# Mutating a minibinder against a DUF3347 domain-containing protein

The target is a DUF3347 domain-containing protein: MKKLKMSIATMLLLAVSFINAQEKEKMKMDHKMDHGKMMDMNSDAKAEAILNDYFSLKNALVADDTKKAAQEGTKLVASLKAFDTSSYTKEQQEELADIIEDATEHAEHIAESAIDHQREHFKTLSKDITDMVAITGTKNTLYQQFCPMYDKGSAWLSTNNEIRNPYYGSRMLKCGKVQKTIQ

The starting minibinder is: QEPITEEELARYRELEAIFEDFKENKLPESFRAGDGEFTPEEQEEFDRAMAPYWDDFDEFARLHEKLRRSQ

Predicted starting complex, target first:
């Protein structure tokens, strides 16, 4: 008897399901998504600005730099508040509004906190940004990465497939694997 | 959306014990504290230590999220 072994691919399917559950179950959902999504000819510039600020924050946490992370959290709050959902479907606008509200709250806490609390908020913020990208798309290839050692498993996004862990920084820099590639 | 079952909760507790034992007794010293990047040798040590556990830790993270949602 051959058991289907849970693998990195299984974990990627779970991560996709988690993202899609927050976006509204889109596996048959991809059929709904195709029907409900507004197709842009270009990348969403406001979403890309949010992503750039998110990556700057991630890199500050990778570097164990509390002060830089707080500064980047403040920038991320500004780019989140500047986001304009008017080009999306009504359903997408509702989902994006919830995502942006939650992400903004976590980014505000990051701007005001020491590094341990910054990393706690960064876990949920990373889920919010992943959910945003599932709706807005992304200009560049992104890698969803995962470390099982932080808070019973925590993910983040990166533009580089090399693992540089934002939850541990120098204490466990290479803890992780790529779970999913987002193109 | 489904509540965690009794079987899943029992599995979660089993995985939690495995995870805690790994952290305490099996995590390579190269992971505990260090500046900068792993050497190639340290990366290989990490990969070897994690290899038997990735499936369990993936399942643990999935069940932990399910437990969190059900509360």
């Amino acid at each position: 008897m051959k058991k289907l072994k849970m693998s990195i691919a299984t974990m990627l399917l779970l991560a996709v399901s988690f993202i899609n559950a927050q976006e509204k179950e889109k596996m048959k959902m991809d059929h709904k998504m195709d029907h409900g999504k507004m197709m842009d000819m270009n990348s969403d510039a406001k979403a890309e600005a949010i992503l750039n600020d998110y990556f700057s924050l991630k890199n500050a946490l990778v570097a164990d730099d509390t002060k830089k992370a707080a500064q980047e959290g403040t920038k991320l709050v500004a780019s989140l508040k500047a986001f304009d959902t008017s080009s999306y479907t009504k359903e997408q606008q509702e989902e994006l509004a919830d995502i942006i509200e939650d992400a903004t709250e976590h980014a505000e806490h990051i701007a005001e906190s020491a590094i341990d609390h910054q990393r706690e908020h960064f876990k949920t913020l990373s889920k919010d940004i992943t959910d945003m990208v599932a709706i807005t798309g992304t200009k560049n290839t992104l890698y969803q990465q995962f470390c099982p050692m932080y808070d019973k498993g925590s993910a983040w996004l990166s533009t580089n497939n090399e693992i540089r862990n934002p939850y541990y920084g120098s204490r466990m820099l290479k803890c992780g694997k790529v779970q999913k590639t987002i193109q | 959306q489904e509540p965690i079952t009794e079987e899943e909760l029992a599995r979660y507790r089993e995985l939690e014990a495995i995870f805690e034992d790994f952290k305490e007794n099996k995590l390579p010293e190269s992971f505990r504290a260090g500046d900068g990047e792993f050497t190639p040798e340290e990366q290989e040590e990490f990969d070897r230590a994690m290899a038997p556990y990735w499936d369990d830790f993936d399942e643990f993270a999935r069940l932990h999220e399910k437990l969190r949602r059900s509360q």

None of these binders has been made or tested, so all structures and binding effects are predictions.

## A33K/D47L

Carrying A33K/D47L, the binder is predicted to bind less well than the starting design, which remains our baseline. Neither original residue has a stable partner on the target, and the variant cannot be placed reliably, so the contacts offer no explanation.

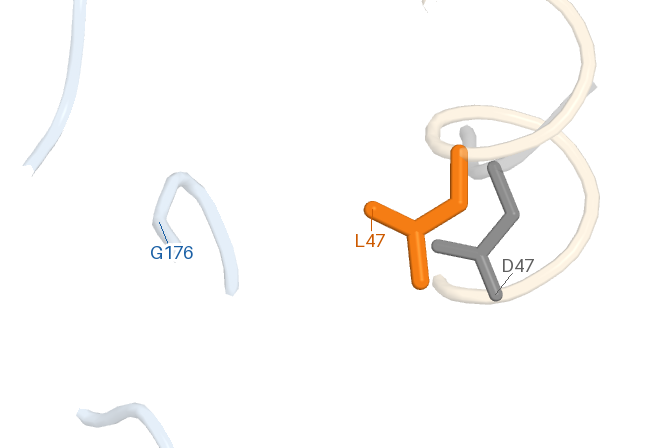
D47L is overlaid on the baseline pose near target G176, with the old side chain gray, the new one orange and the target blue. Here and below, any dashes link polar atoms that lie close in one sampled model; only those that persist from model to model count as bonds in the text.

## D35E/F38R/R62L/E65W

The D35E/F38R/R62L/E65W variant shows essentially unchanged predicted binding and is not kept. In the binder's loop, E35 now lies against target R171, and R38 hydrogen-bonds to that residue's backbone. On helix 3, W65 trades a salt bridge with target K127 for packing against target T130 and Q144, while position 62 stays out of contact. The binder shifts, making and breaking contacts elsewhere, and the gains and losses may simply cancel.

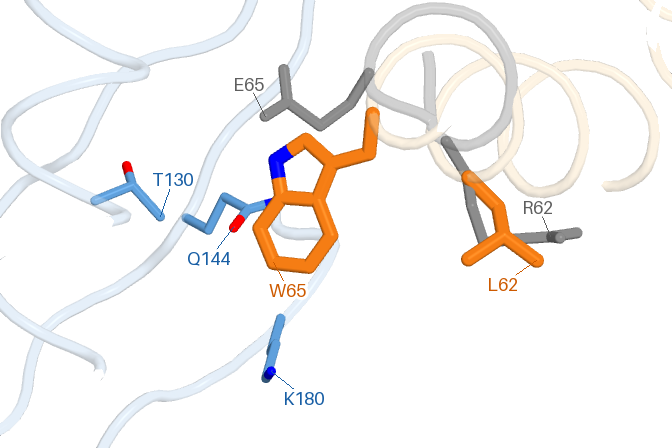
E65W and R62L are shown with target T130, Q144 and K180.

## P40A

The P40A variant shows about the same predicted binding to the target, so the baseline stands. Position 40, in helix 3, holds no target contact as either proline or alanine. Elsewhere, binder Q43 gains a hydrogen bond to the backbone of target K174, and binder L27 leaves target M149.

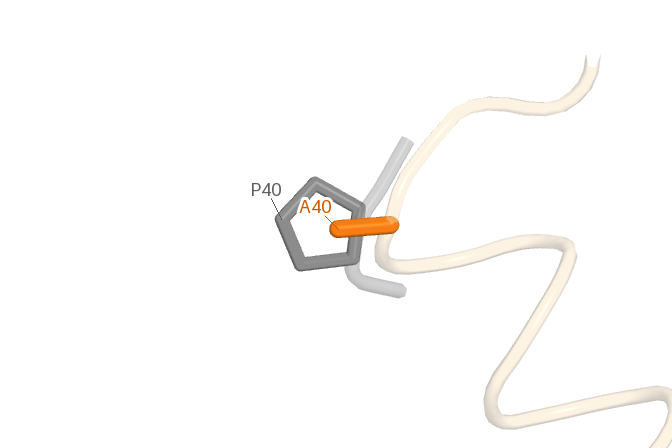
P40A is shown with no target residue close enough to draw.

## K23V/F46S/W54Y/R69D

With K23V/F46S/W54Y/R69D, predicted binding is impaired relative to the baseline, and the mutations are dropped. In the baseline, binder W54 lies against target F146, P148, G176 and K177, binder F46 against target C175, and binder K23 against target M149. Binder R69 has no regular partner. The variant has no dependable pose. Shrinking two aromatic side chains probably costs hydrophobic packing, though no single mutation can be blamed.

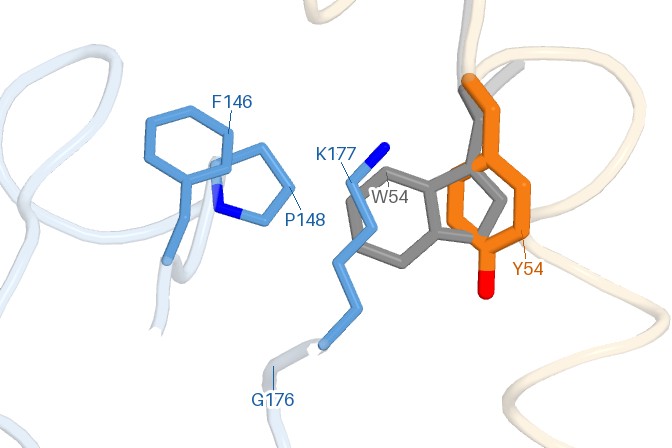
W54Y is overlaid on the baseline pose beside target F146, P148, G176 and K177.

## F19R/F60Q

The F19R/F60Q variant shows much the same computed binding and is not adopted. Binder F19 covers target P148 and M149. Arginine keeps the methionine contact, presumably through its aliphatic stem, but brings its charge close to target K152. Binder Q60 gives up the phenylalanine's contact with that lysine. Binder F57 picks up target M149 as binder L27 loses it, so the contacts do not fully explain this tolerance.

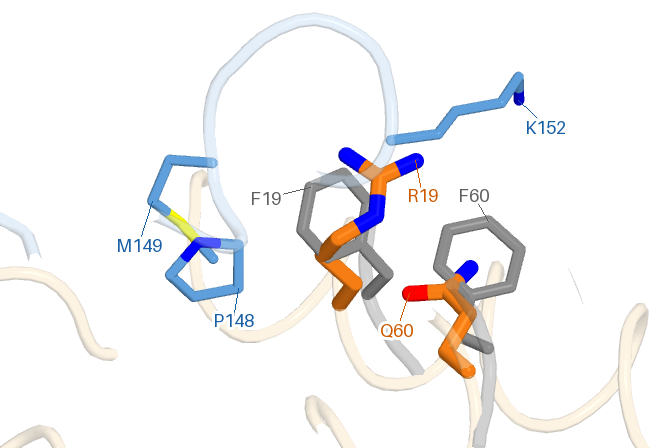
F19R and F60Q are shown with target P148, M149 and K152.

## P40A/D58E/F60Y/H64Y

The P40A/D58E/F60Y/H64Y variant shows improved predicted binding to the target and becomes the baseline. Where binder D58 forms a salt bridge with target K177, the longer E58 rests on target F146. Binder Y64 keeps the histidine's contact with target K152, while Y60 only grazes that lysine and A40 remains out of contact.

Since P40A alone makes little difference, the gain probably comes from among the other three. Glutamate's extra methylene may suit the target's aromatic ring, and tyrosine offers a broad face to a lysine's hydrocarbon stem.

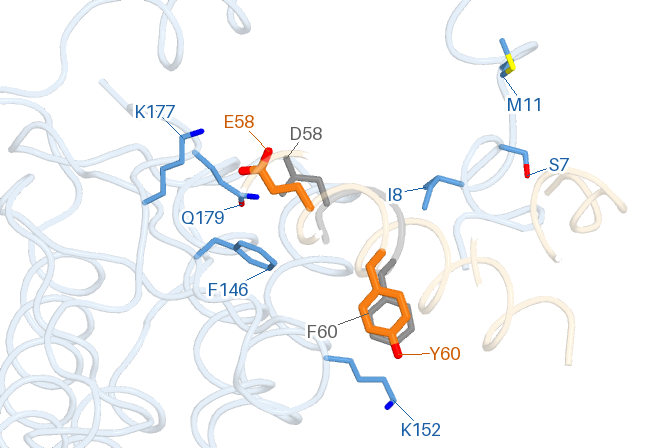
D58E and F60Y are shown with target residues including F146, K152, K177 and Q179.

## S30T/R48E

Carrying S30T/R48E, the binder is predicted to bind better than the baseline, and both mutations are kept. Neither position 30 in helix 2 nor position 48 in helix 3 engages the target consistently, before or after, so direct contacts do not explain the gain. A more negative binder might suit a site rich in lysine and arginine, but that is conjecture.

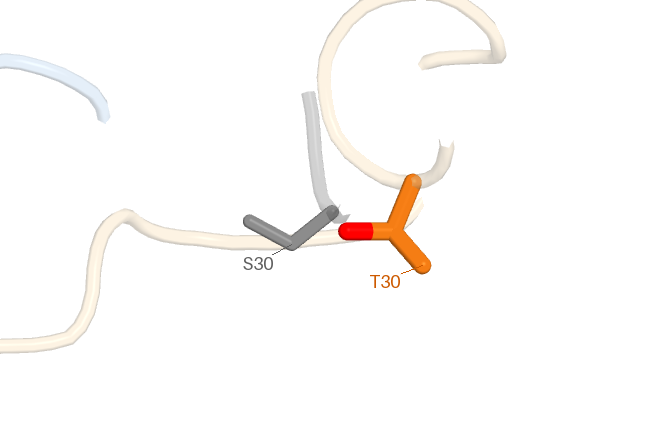
S30T is shown with no target residue within drawing range.

## Q43K/P52E

The Q43K/P52E variant shows poorer predicted binding and is set aside. Binder residue 43 lies against target K174 as either glutamine or lysine, and position 52 stays off the interface. The binder moves, separating its F31 from target R171 and its E58 from target F146. Putting one lysine against another is a plausible cause, although P52E could contribute.

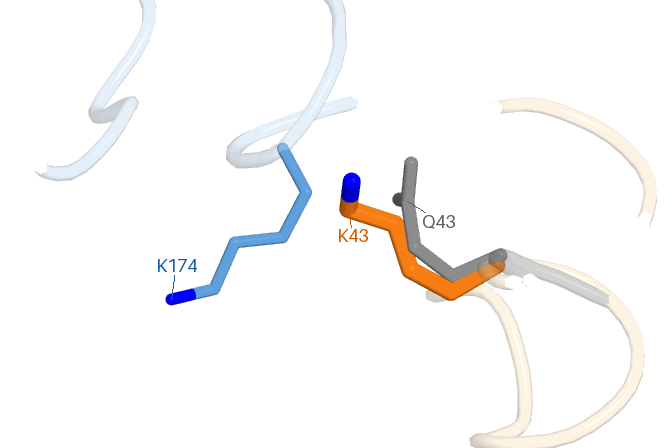
Q43K is shown with target K174.

## F22K/F31Y/F46Y/R69D

The F22K/F31Y/F46Y/R69D variant shows greatly reduced predicted binding to the target and is discarded. In the current baseline, binder F31 in helix 2 nestles against target Y168, R171 and M172, and its backbone hydrogen-bonds to that arginine. Binder F22 and F46 both meet target M149, with F46 also reaching target M172. Binder R69 has no lasting contact.

No reliable pose emerges for the variant. Phenylalanine suits the flexible, nonpolar side chain of methionine, so adding a charge and two hydroxyls here may bury polar groups without partners.

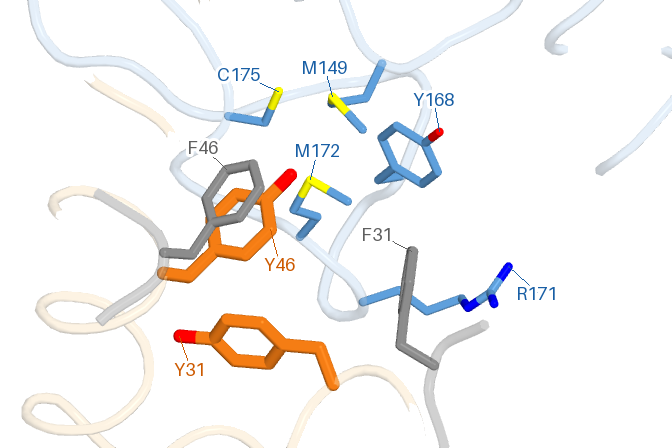
F46Y and F31Y are overlaid on the baseline pose with target M149, Y168, R171, M172 and C175.

## F31L/Q43N

With F31L/Q43N, predicted binding is severely impaired, and the baseline is retained. The variant's placement is uncertain, so we can reason only from the old contacts. Leucine removes the ring that meets target Y168, R171 and M172, and asparagine shortens the side chain that reaches target K174. Either loss could matter.

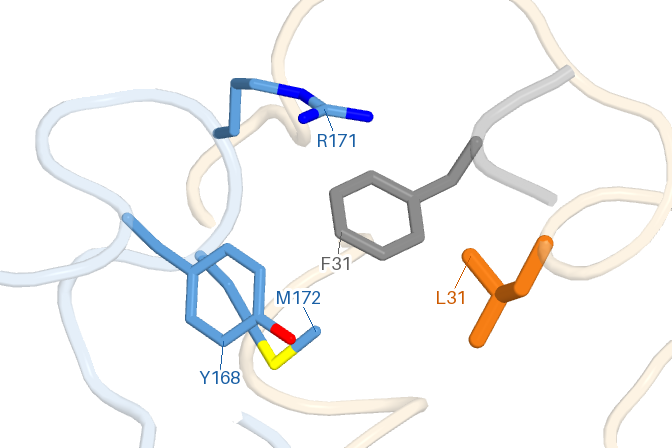
F31L is overlaid on the baseline pose beside target Y168, R171 and M172.

## N25E

The N25E variant shows better predicted binding and is the new baseline. Here one mutation earns the credit, yet position 25 in helix 1 has no persistent target contact in either form. A hydrogen bond appears elsewhere, between binder E58 and target Q179. The effect seems indirect, perhaps arising from overall charge or from glutamate being a better helix former than asparagine.

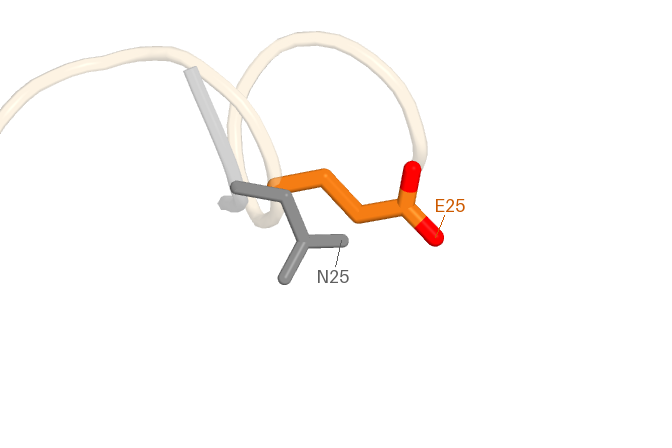
N25E is shown with no target residue near enough to include.

## F31W/G34L

The F31W/G34L variant shows sharply reduced modelled binding to the target and is not kept. Tryptophan still reaches target Y168 and M172, but both the packing and the backbone hydrogen bond with target R171 are gone, and the binder shifts. Binder loop residue 34 only brushes that arginine before and after. The indole may be too bulky, or the loop may need glycine's flexibility.

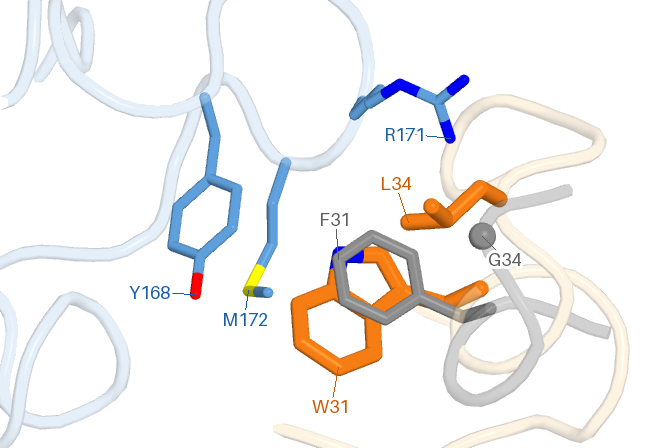
F31W and G34L are shown with target Y168, R171 and M172.

## E37S/E65S

Carrying E37S/E65S, the binder is expected to bind far less well than the baseline, so both glutamates stay. Binder E37, in the loop, hydrogen-bonds to target S170 and lies against target S170 and R171. Binder E65 forms the salt bridge with target K127. The variant has no trustworthy pose, but serine is short and uncharged and probably fills neither role. Since the earlier variant containing E65W loses the same salt bridge at little net cost, E37S is the likelier cause, though it is not isolated.

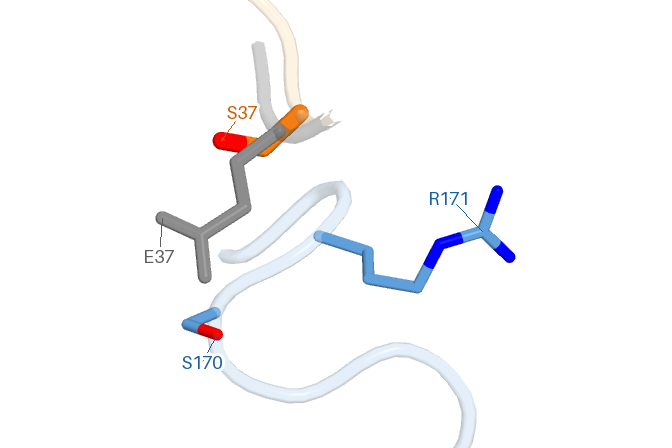
E37S is overlaid on the baseline pose beside target S170 and R171.

## Y12A/F31Y/G34Q/E37R

The Y12A/F31Y/G34Q/E37R variant shows much poorer predicted binding and is dropped. In the baseline, binder Y12 and G34 make only glancing contact with target K152 and R171, respectively, whereas binder F31 and E37 both sit against that arginine. The variant cannot be positioned with confidence. Altering the ring while bringing a positive charge up to target R171 plausibly disrupts this patch.

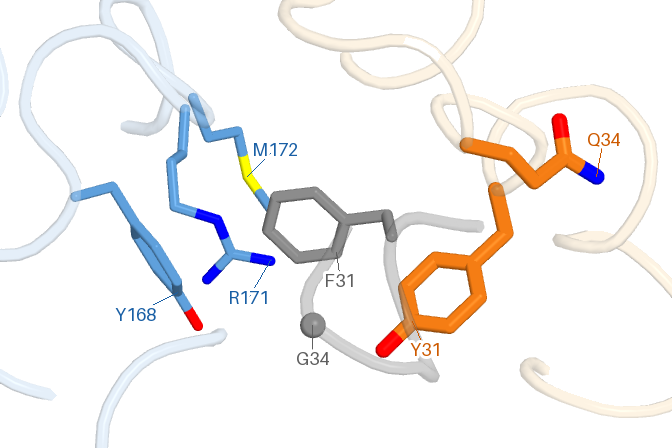
F31Y and G34Q are overlaid on the baseline pose with target Y168, R171 and M172.

## Y12G/F31Y

The Y12G/F31Y variant shows greatly reduced computed binding to the target, leaving the baseline in place. Again there is no well-defined pose. All three variants containing F31Y fare very badly, which suggests that the surface formed by target Y168, R171 and M172 accommodates a hydroxyl poorly. Still, although binder Y12 hardly reaches target K152, glycine there could destabilize helix 1.

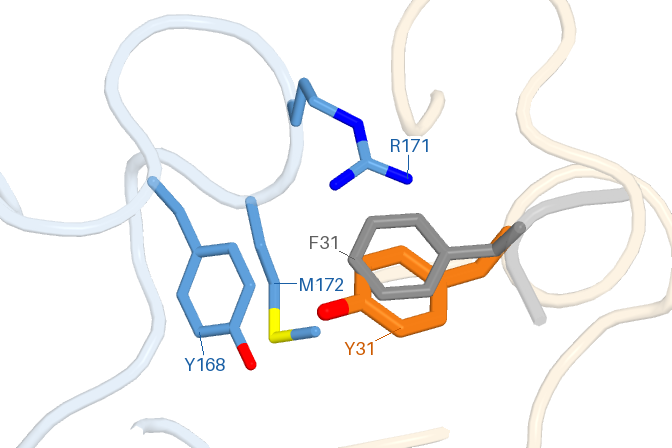
F31Y is overlaid on the baseline pose next to target Y168, R171 and M172.

## Q43R

With Q43R, predicted binding is impaired relative to the baseline, and glutamine is retained. Glutamine lies against target K174, whereas arginine scarcely reaches it. The binder shifts, pulling its M50 off target P148 and M149 and its W54 off target F146. New contacts from binder E16, K23 and F57 apparently do not compensate. Together with Q43K/P52E, this single mutation suggests that positive charge is unwelcome beside target K174.

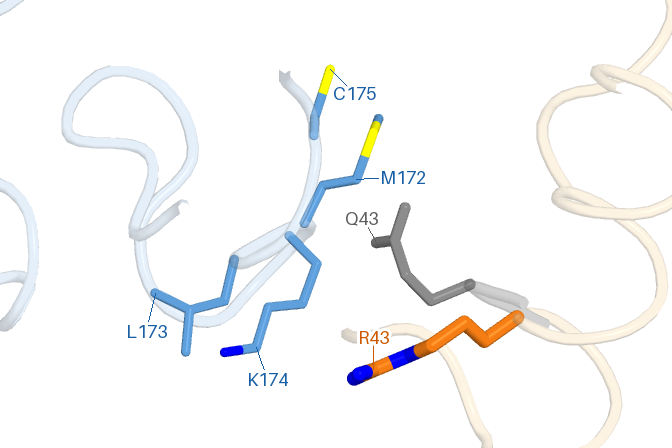
Q43R is shown with target M172, L173, K174 and C175.

## A33K/D47N

The A33K/D47N variant shows better predicted binding and becomes the baseline. Binder position 33 remains without a stable partner. Binder D47 skims target K174, and N47 lightly touches both target K174 and C175. Binder F57 also gains packing against target M149.

A33K is also present in the unfavorable A33K/D47L variant, so position 47 may prefer a small polar side chain to leucine. The two baselines differ, however, and neither mutation is tested alone.

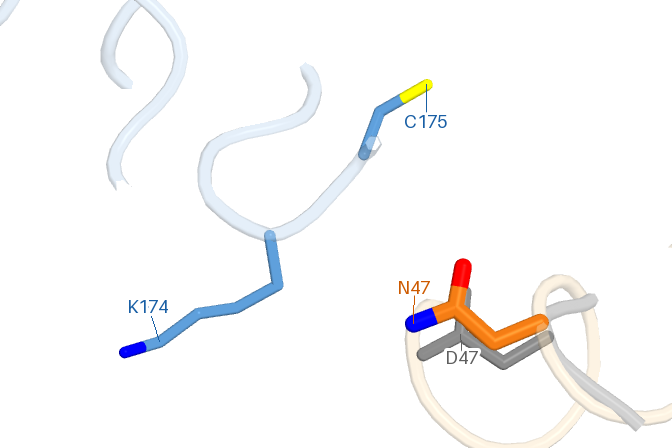
D47N is shown with target K174 and C175.

## F31L/F38Y

The F31L/F38Y variant shows strongly reduced predicted binding to the target and is not carried forward. Binder Y38 preserves the phenylalanine's main-chain hydrogen bond with target R171 and its packing against target M172. Binder L31, by contrast, keeps none of the ring's contacts. Binder F19 also leaves target P148, and binder E37 no longer lies against target S170.

A new salt bridge from binder D35 to target R171 and a hydrogen bond from binder Q43 to the backbone of target L173 do not rescue the variant. Loss of the ring at position 31 is the likeliest cause, consistent with F31L/Q43N.

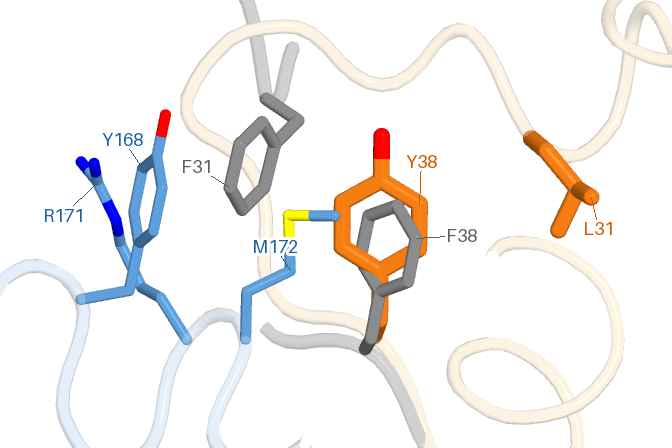
F38Y and F31L are shown with target Y168, R171 and M172.

## N25E/S30T/A33K/P40A/D47N/R48E/D58E/F60Y/H64Y

The best design combines these nine mutations. It is predicted to bind far better than the starting design, and its interface is modelled with confidence.

Its sequence is: QEPITEEELARYRELEAIFEDFKEEKLPETFRKGDGEFTAEEQEEFNEAMAPYWDDFEEYARLYEKLRRSQ

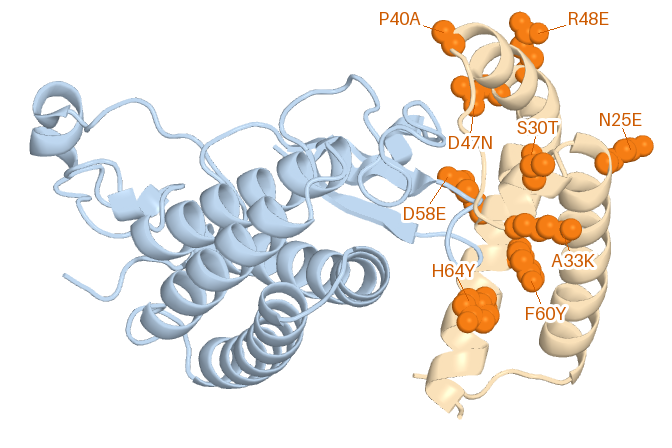
The final complex is shown with the target pale blue, the binder pale orange and the side chains that differ from the start as orange spheres.

The predictions favor a hydrophobic, largely aromatic face over target F146, P148, M149 and M172, supplied by binder F19, F22, F46, M50, W54, F57 and A61. Within that face, position 19 tolerates arginine, at least alongside F60Q. Phenylalanine looks especially important at binder position 31, against target Y168, R171 and M172. Every variant with leucine, tyrosine or tungsten there fares far worse, although each carries other mutations too.

Around this core, the models favor a binder loop in which E37 hydrogen-bonds to target S170 while the backbones of G36 and F38 hold target R171. Along binder helix 3, they favor neutral Q43 beside target K174, E58 against target F146 and Q179, and Y60 and Y64 against target K152. Binder E65 pairs with target K127 but may be replaceable.

The predictions argue against positive charge at binder position 43 and, less directly, against replacing E37 or making several core aromatics smaller or more polar at once. They also reward some changes outside the interface, most clearly N25E.